# Nanobody replacements against a Tannerella muconolactone isomerase domain-containing protein

The nanobody (VHH) covered a helical face of its target, a muconolactone isomerase domain-containing protein from Tannerella, along with neighboring strands and loops. This surface mixed hydrophobic side chains with charged ones.

Target sequence: MTEYYLLECMIPDELPDKQFVESTKALLSFSRLMKCPCRQVQGENYWLVELPADQYAFCEAINAFEAFCPLYQIAHSLQYYPVETCPIRVK

Starting nanobody: QVQLAETGGGLVQPGGARTLSCAASESNFSIIIMGWYRQAPGKPRELVAEIVNGRAANYGDSLKGRFTISRDNAANTVNLQMNNLAPEDTALYYCNAFILRGGEVDEYWGQGTQVTVSS

Computed backbone of the complex, before any changes:
């Protein structure tokens, strides 16, 4: 059984078409680069990104997405955070 | 393994029109972005058009208005309507897709279809 730490990403519907396409492509490309599986949920602009279960990889991934998302106007929030501690947060 | 099959290429007269189509070989996946790129001899590959989920489209510079991308989600097919073609539109046109299967994102390219605009 694999525990999943989820990052909810939302690409604003009000973005012009060019930016909407660019942000969607960037999220998919970044998810692939980070090897974080993703799913499109509820409408066409909401995404769940599955973060790694390994604590070091988890913290590295969440930090990377937090730096990445604002560059493309992607709103994000952590969802289903089952790990009681994260090495970066305990520090 | 997904395969993208392009159709609709060929020889066309200046001022003419042509529709390119691209179909994906399998249905056990979600296609998020489909689009077209082109490459003329000695030139870099460039974006022609791309579409997300059949609703939001992006076009290469100066191609909007002449070229229109549309998507048939039921058939996993993307179409590129090209109007008022000119010799500078002569290129190998490639279909491209970002595909989601089981949460994994992959990018696929077709083999390309040649469009040649000449009198």
């Amino acid at each position: 059984m694999t525990e999943y730490y989820l990052l909810e990403c939302m690409i604003p519907d009000e973005l012009p078409d060019k930016q909407f396409v660019e942000s969607t492509k960037a999220l998919l490309s970044f998810s692939r680069l980070m090897k974080c599986p993703c799913r499109q949920v509820q409408g066409e602009n909401y995404w769940l990104v599955e973060l790694p279960a390994d604590q070091y990889a988890f913290c590295e991934a969440i930090n990377a997405f937090e730096a990445f998302c604002p560059l493309y106007q992607i709103a994000h929030s952590l969802q289903y955070y089952p790990v009681e501690t994260c090495p970066i947060r305990v520090k | 393994q997904v395969q993208l099959a392009e159709t609709g290429g060929g020889l066309v007269q200046p001022g003419g029109a042509r529709t390119l189509s691209c179909a994906a070989s399998e249905s056990n996946f979600s296609i998020i972005i489909m689009g077209w790129y082109r490459q003329a001899p000695g030139k870099p590959r460039e974006l022609v058009a791309e579409i997300v989920n059949g609703r939001a489209a992006n076009y290469g510079d100066s191609l909007k208005g002449r070229f229109t991308i549309s998507r048939d989600n039921a058939a996993n097919t993307v179409n590129l309507q090209m109007n008022n073609l000119a010799p500078e539109d002569t290129a190998l046109y490639y279909c491209n897709a970002f595909i989601l299967r089981g949460g994994e994102v992959d990018e696929y390219w077709g083999q390309g279809t040649q469009v040649t605009v000449s009198s």

All structures were computer models, and every effect on binding was predicted from them rather than measured. Each candidate was made from the running best and compared with it. Numbering ran sequentially along each chain, not by an antibody scheme.

## p.Ile32Tyr

Binder Ile32 in CDR1 rested against target Leu28 and Trp47. Its replacement with tyrosine scored below the starting design, which remained the running best. Tyr32 kept Trp47 but traded Leu28 for target Gln40, while binder Arg55 gained contact with target Phe20. The long, flat side chain probably fitted this hydrophobic patch less well than compact isoleucine.

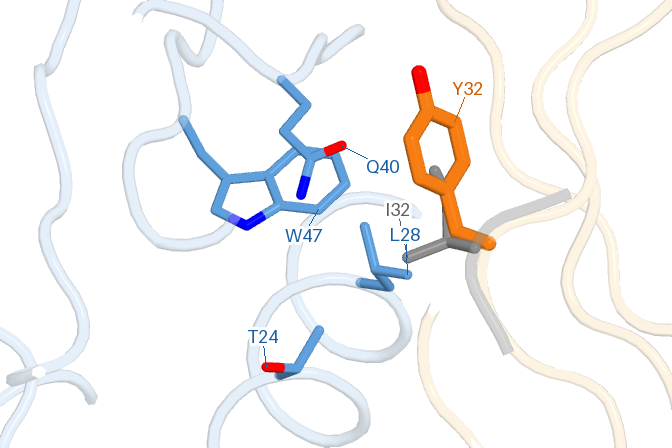
Close-up of p.Ile32Tyr, with the old side chain gray, the new one orange, and target Thr24, Leu28, Gln40 and Trp47 blue. The close-ups each come from a single predicted structure, whose polar contacts are dashed; only those that persist from model to model count as bonds in the text.

## p.Phe98Trp

In CDR3, binder Phe98 lay against target Lys25 and Leu28. Tryptophan here was predicted to boost binding, and this candidate became the running best. Trp98 retained those neighbors and also reached target Ser29 and Arg32. Its larger ring system likely covered more of the helix, including the nonpolar stems of the basic side chains.

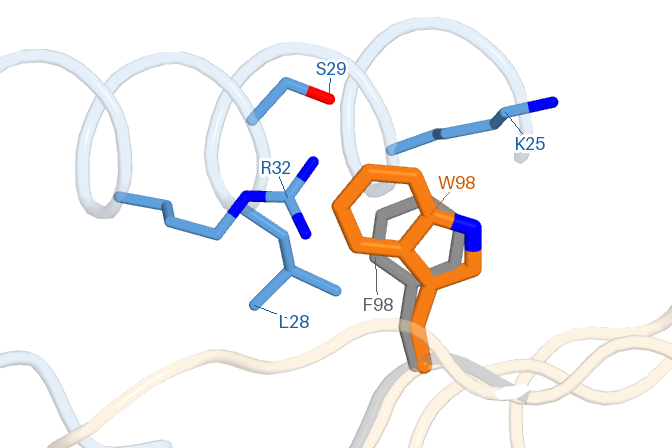
The p.Phe98Trp replacement beside target Lys25, Leu28, Ser29 and Arg32.

## p.Ile32Phe

Phenylalanine took the place of binder Ile32, the neighbor of target Leu28 and Trp47. The calculation strongly disfavored it, and isoleucine stayed. Like tyrosine, Phe32 touched target Gln40 and Trp47 but not Leu28. Binder Ile33 also lost Leu28, and binder Val105 lost target Arg32. Since phenylalanine lacks a hydroxyl, the shared problem seemed to be shape rather than polarity.

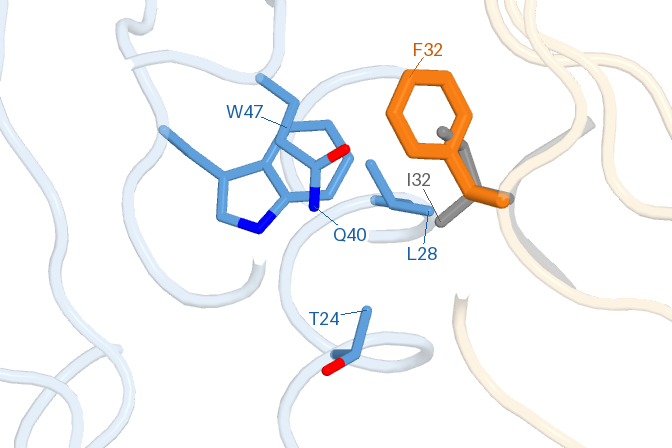
The p.Ile32Phe replacement with target Thr24, Leu28, Gln40 and Trp47.

## p.Glu50Arg

Binder Glu50 in CDR2 touched target Val21 and formed a salt bridge with target Lys25. Reversing its charge with arginine scored far below the running best, and the candidate was dropped. The nanobody adopted a different pose, in which Arg50 hydrogen-bonded to the backbone of target Asp13 and Leu15 and lay against target Asp17 in a salt bridge. Turning attraction to Lys25 into repulsion probably undermined the original arrangement.

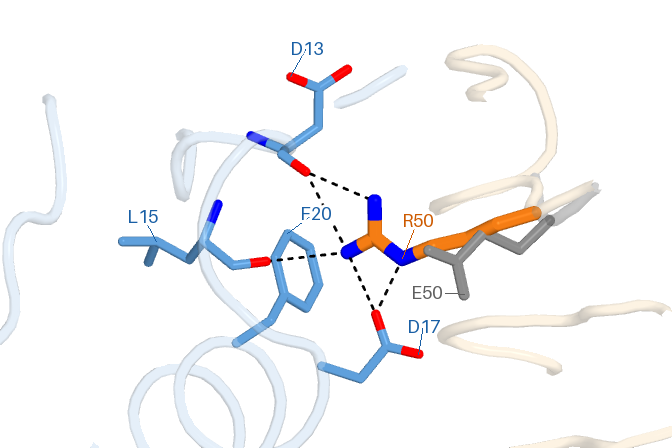
The p.Glu50Arg replacement near target Asp13, Leu15, Asp17 and Phe20, with the old binder overlaid on the new pose.

## p.Val105Tyr

Binder Val105 in CDR3 contacted target Leu28 and Arg32. With tyrosine there, the candidate scored about level with the running best and was not kept. Tyr105 added contact with target Ser29 and a backbone hydrogen bond to Arg32, which also paired with binder Asp106. However, binder Ile33 lost target Thr24 and Leu28, and binder framework residue Tyr37 lost its hydrogen bond to target Lys25. Gains and losses may have cancelled.

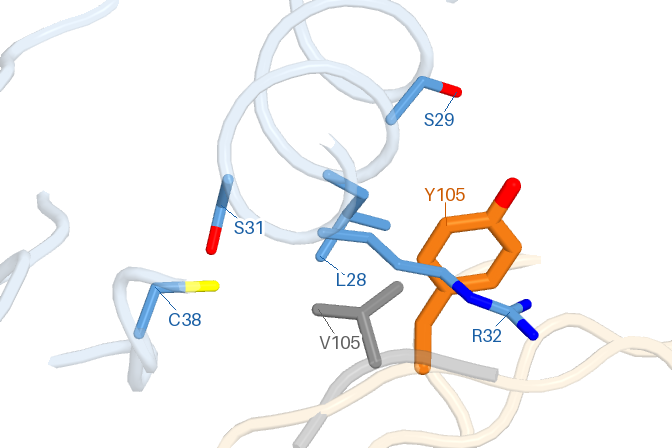
A view of p.Val105Tyr with target Leu28, Ser29, Ser31, Arg32 and Cys38.

## p.Arg55His

In CDR2, binder Arg55 leaned on target Glu44 and made a salt bridge with it. Histidine left predicted binding essentially unchanged, so arginine was retained. His55 still touched Glu44, now with a hydrogen bond, while a salt bridge between binder Glu107 and target Arg32 disappeared. A polar partner for Glu44 apparently served about as well as a charged one.

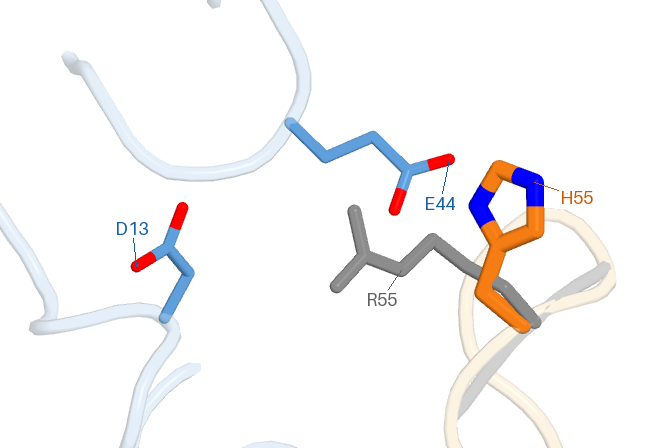
The p.Arg55His replacement with target Asp13 and Glu44.

## p.Asn53Phe

Binder Asn53, also in CDR2, hydrogen-bonded to target Gln40 and touched target Glu44. The calculation neither favored nor disfavored phenylalanine, and the running best stood. Phe53 simply rested on Gln40. Binder Asp106 took over from Glu107 as the partner of target Arg32, while binder Ile33 and Trp98 lost target Leu28 and Ser29, respectively. Ring packing may have offset the missing hydrogen bond.

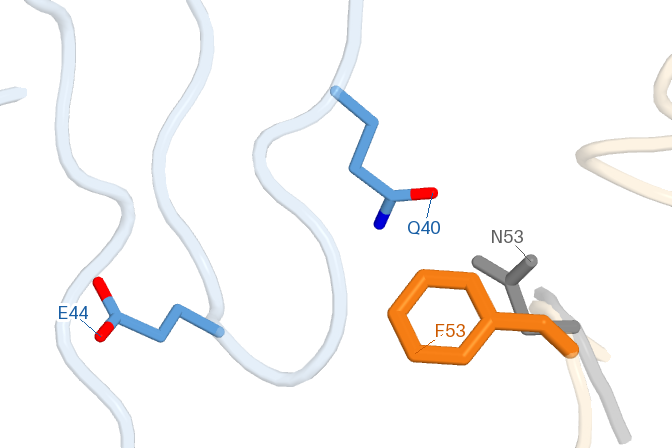
Target Gln40 and Glu44 alongside p.Asn53Phe.

## p.Gly103Asp

Binder Gly103 in CDR3 made a backbone-to-backbone hydrogen bond with Cys38 in a target strand. Aspartate was predicted to diminish binding greatly and was rejected. Asp103 kept that bond, touched target Pro37 and Ile88, and formed a salt bridge with target Arg89, but it also sat close to target Glu50. Repulsion between the acids, perhaps with the loss of glycine's backbone freedom, likely outweighed the additions.

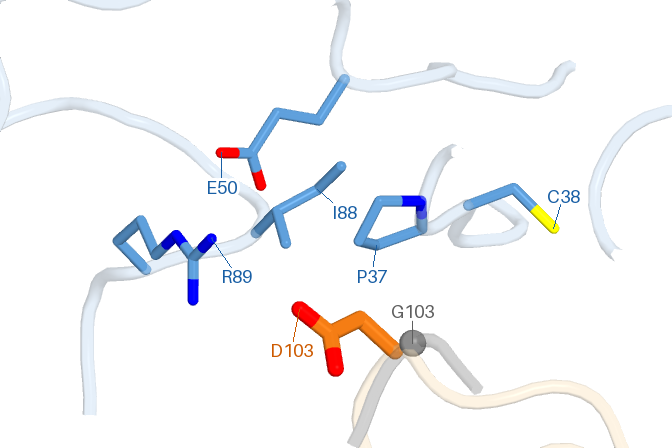
The p.Gly103Asp replacement among target Pro37, Cys38, Glu50, Ile88 and Arg89.

## p.Glu104Ile

Binder Glu104 in CDR3 had no consistent contact with the target. Its replacement with isoleucine was favored by the calculation and joined Trp98 in the running best.

Ile104 settled against target Arg32 and Pro37. Arg32 also gained a hydrogen bond with the backbone of binder Val105 and a salt bridge with binder Asp106. Meanwhile, binder Ile33 lost target Thr24 and Leu28, and Trp98 lost target Ser29. A branched hydrophobic side chain probably suited the proline ring and arginine stem, helping to seat this stretch of the loop.

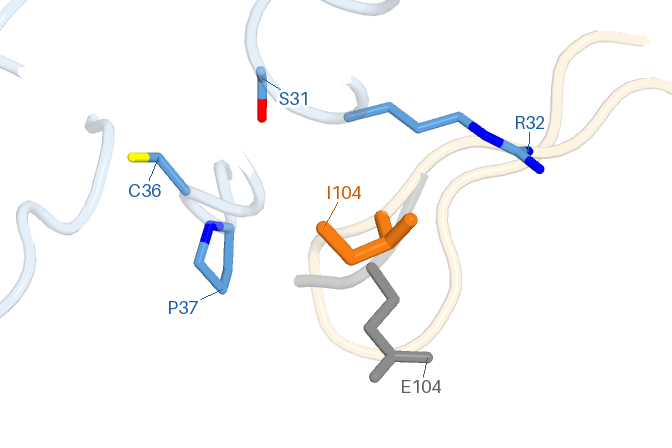
A view of p.Glu104Ile with target Ser31, Arg32, Cys36 and Pro37.

## p.Trp98Gln

In the running best, binder Trp98 covered target Lys25 and Leu28. A candidate with glutamine there scored below it, so tryptophan stayed. Gln98 only grazed those residues, and binder Ile104 lost contact with target Arg32. Together with the earlier comparison to phenylalanine, this suggested that the helix rewarded a broad aromatic surface, which a smaller polar side chain could not supply.

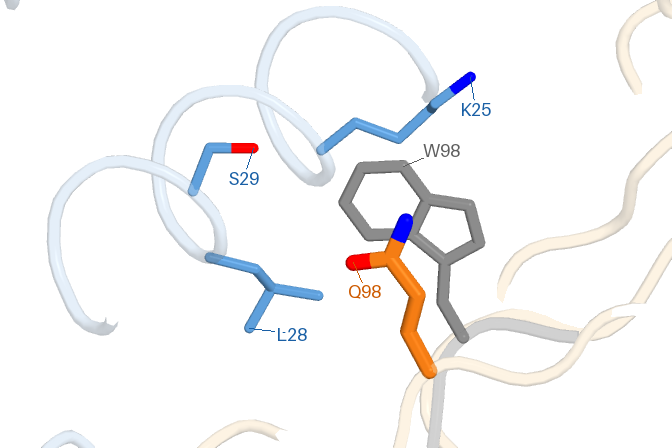
The p.Trp98Gln replacement beside target Lys25, Leu28 and Ser29.

## p.Ile32Leu

Binder Ile32, still against target Leu28 and Trp47, was exchanged for its isomer leucine. This replacement was predicted to diminish binding and was not carried forward. Leu32 had the same partners, and binder Asp61 even gained a salt bridge with target Lys18, so the contacts did not explain the result. Isoleucine's branching next to the backbone may have given a better fit.

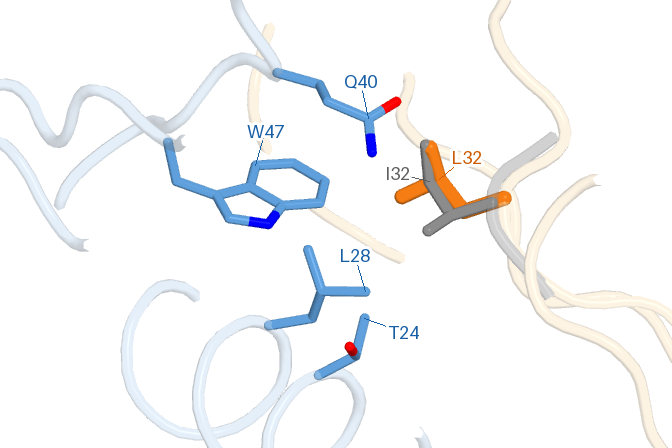
Target Thr24, Leu28, Gln40 and Trp47 around p.Ile32Leu.

## p.Gly102Thr

Binder Gly102 in CDR3 only brushed target Pro37. Threonine scored on a par with the running best, which kept its glycine. Thr102 made the same glancing contact, so the added side chain presumably had little to gain or disturb.

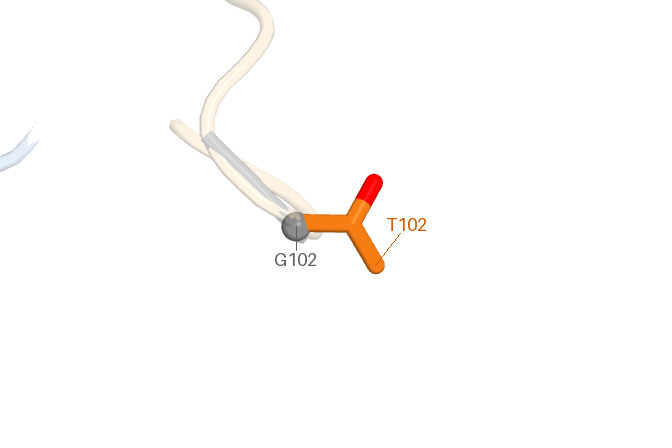
The p.Gly102Thr replacement, with no target residue close enough to draw.

## p.Ala57Pro

The backbone of binder Ala57 in CDR2 hydrogen-bonded to target Asp17. Proline made little difference to predicted binding and was not adopted. Pro57, lacking a backbone amide hydrogen, had no lasting target contact. Binder Arg55 gave up its salt bridge with target Asp13 and its packing against target Glu44, instead pairing with Asp17 and hydrogen-bonding to the backbone of target Leu15. Binder Val52 lost target Thr24. The shift of Arg55 may have compensated for the losses.

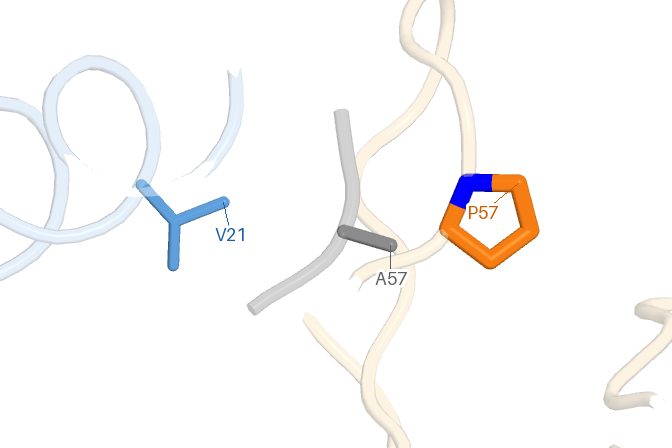
The p.Ala57Pro replacement with target Val21.

## p.Gly103Leu

Leucine replaced binder Gly103, whose backbone was hydrogen-bonded to that of target Cys38. The calculation disfavored this candidate, leaving the running best in place. Leu103 preserved the bond and reached target Pro37, Arg39, Ile88 and Arg89. Binder Ile33 regained target Thr24 and Leu28, and binder Trp98 regained target Ser29. Yet binder Ile104 lost target Arg32 and Pro37, and binder Val105 lost its backbone bond to Arg32. Accommodating a side chain seemed to unseat the adjoining residues.

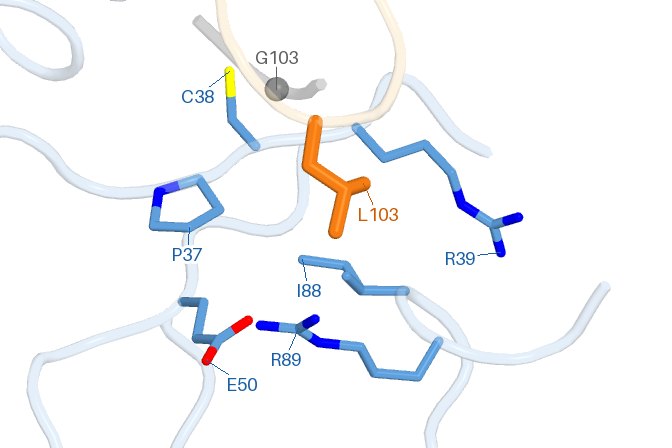
A view of p.Gly103Leu with target Pro37, Cys38, Arg39, Glu50, Ile88 and Arg89.

## p.Ile31Thr

Binder Ile31 in CDR1 made no persistent contact with the target. The threonine candidate scored roughly even with the running best and was set aside. Thr31 did not engage the target either, which likely explained the indifference.

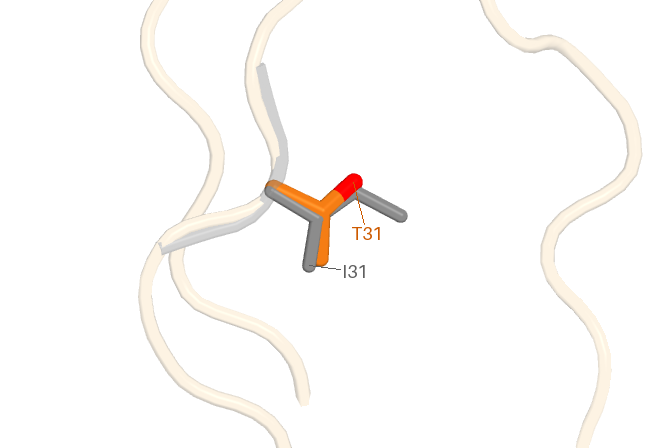
The p.Ile31Thr replacement, with no target residue near enough to be shown.

## p.Gly103Lys

Binder Gly103, the backbone partner of target Cys38, was changed to lysine. The candidate scored below the running best, and glycine remained. Lys103 kept the backbone bond, touched target Pro37 and formed a salt bridge with target Glu50. As with leucine, binder Ile33 and Trp98 recovered contacts on the helix, while binder Ile104 lost its packing and binder Val105 its backbone bond. Acidic, hydrophobic and basic replacements had all been disfavored, pointing to a need for glycine's small size or flexibility.

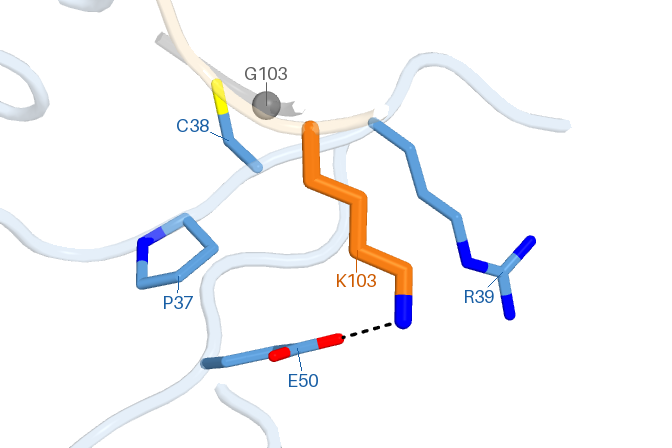
The p.Gly103Lys replacement beside target Pro37, Cys38, Arg39 and Glu50.

## p.Phe98Trp/p.Glu104Ile

The best design overall carried p.Phe98Trp/p.Glu104Ile. It scored far above the starting nanobody, and its interface was predicted with confidence.

Final nanobody: QVQLAETGGGLVQPGGARTLSCAASESNFSIIIMGWYRQAPGKPRELVAEIVNGRAANYGDSLKGRFTISRDNAANTVNLQMNNLAPEDTALYYCNAWILRGGIVDEYWGQGTQVTVSS

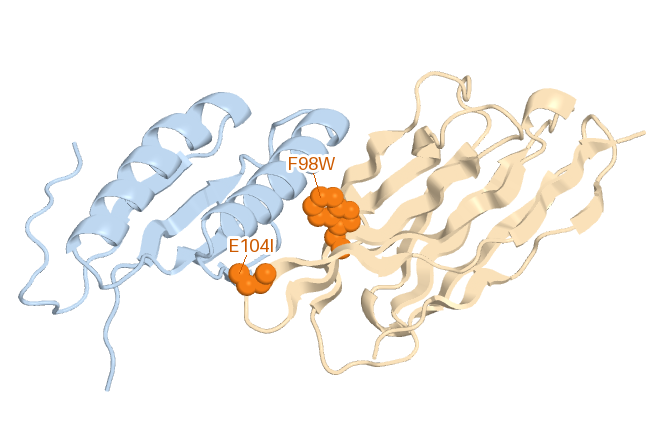
The whole final complex, with the target pale blue, the binder pale orange, and the side chains of p.Phe98Trp/p.Glu104Ile as orange spheres.

The predictions favored closely fitted hydrophobic side chains on this target. Binder position 98 did best with a broad aromatic over target Lys25 and Leu28, position 104 with isoleucine against target Arg32 and Pro37, and position 32 with isoleucine against target Leu28 and Trp47.

They also favored keeping the acidic binder Glu50 opposite target Lys25, and binder Gly103 where its backbone met target Cys38. Binder Val105 and Asp106 completed the modelled grip on target Arg32, while CDR2 covered the region around target Asp17, Val21 and Glu44. Binder positions 31, 53, 55, 57, 102 and 105 each tolerated the one replacement tried, without clear gain.

The changes to avoid, by these predictions, were an aromatic ring or leucine at binder position 32, charge reversal at 50, a smaller polar residue at 98, and a side chain at 103, especially an acidic one near target Glu50. Extra contacts were no guarantee of better predicted binding, particularly when they came at the expense of the fit between CDR3 and target Arg32 and Pro37.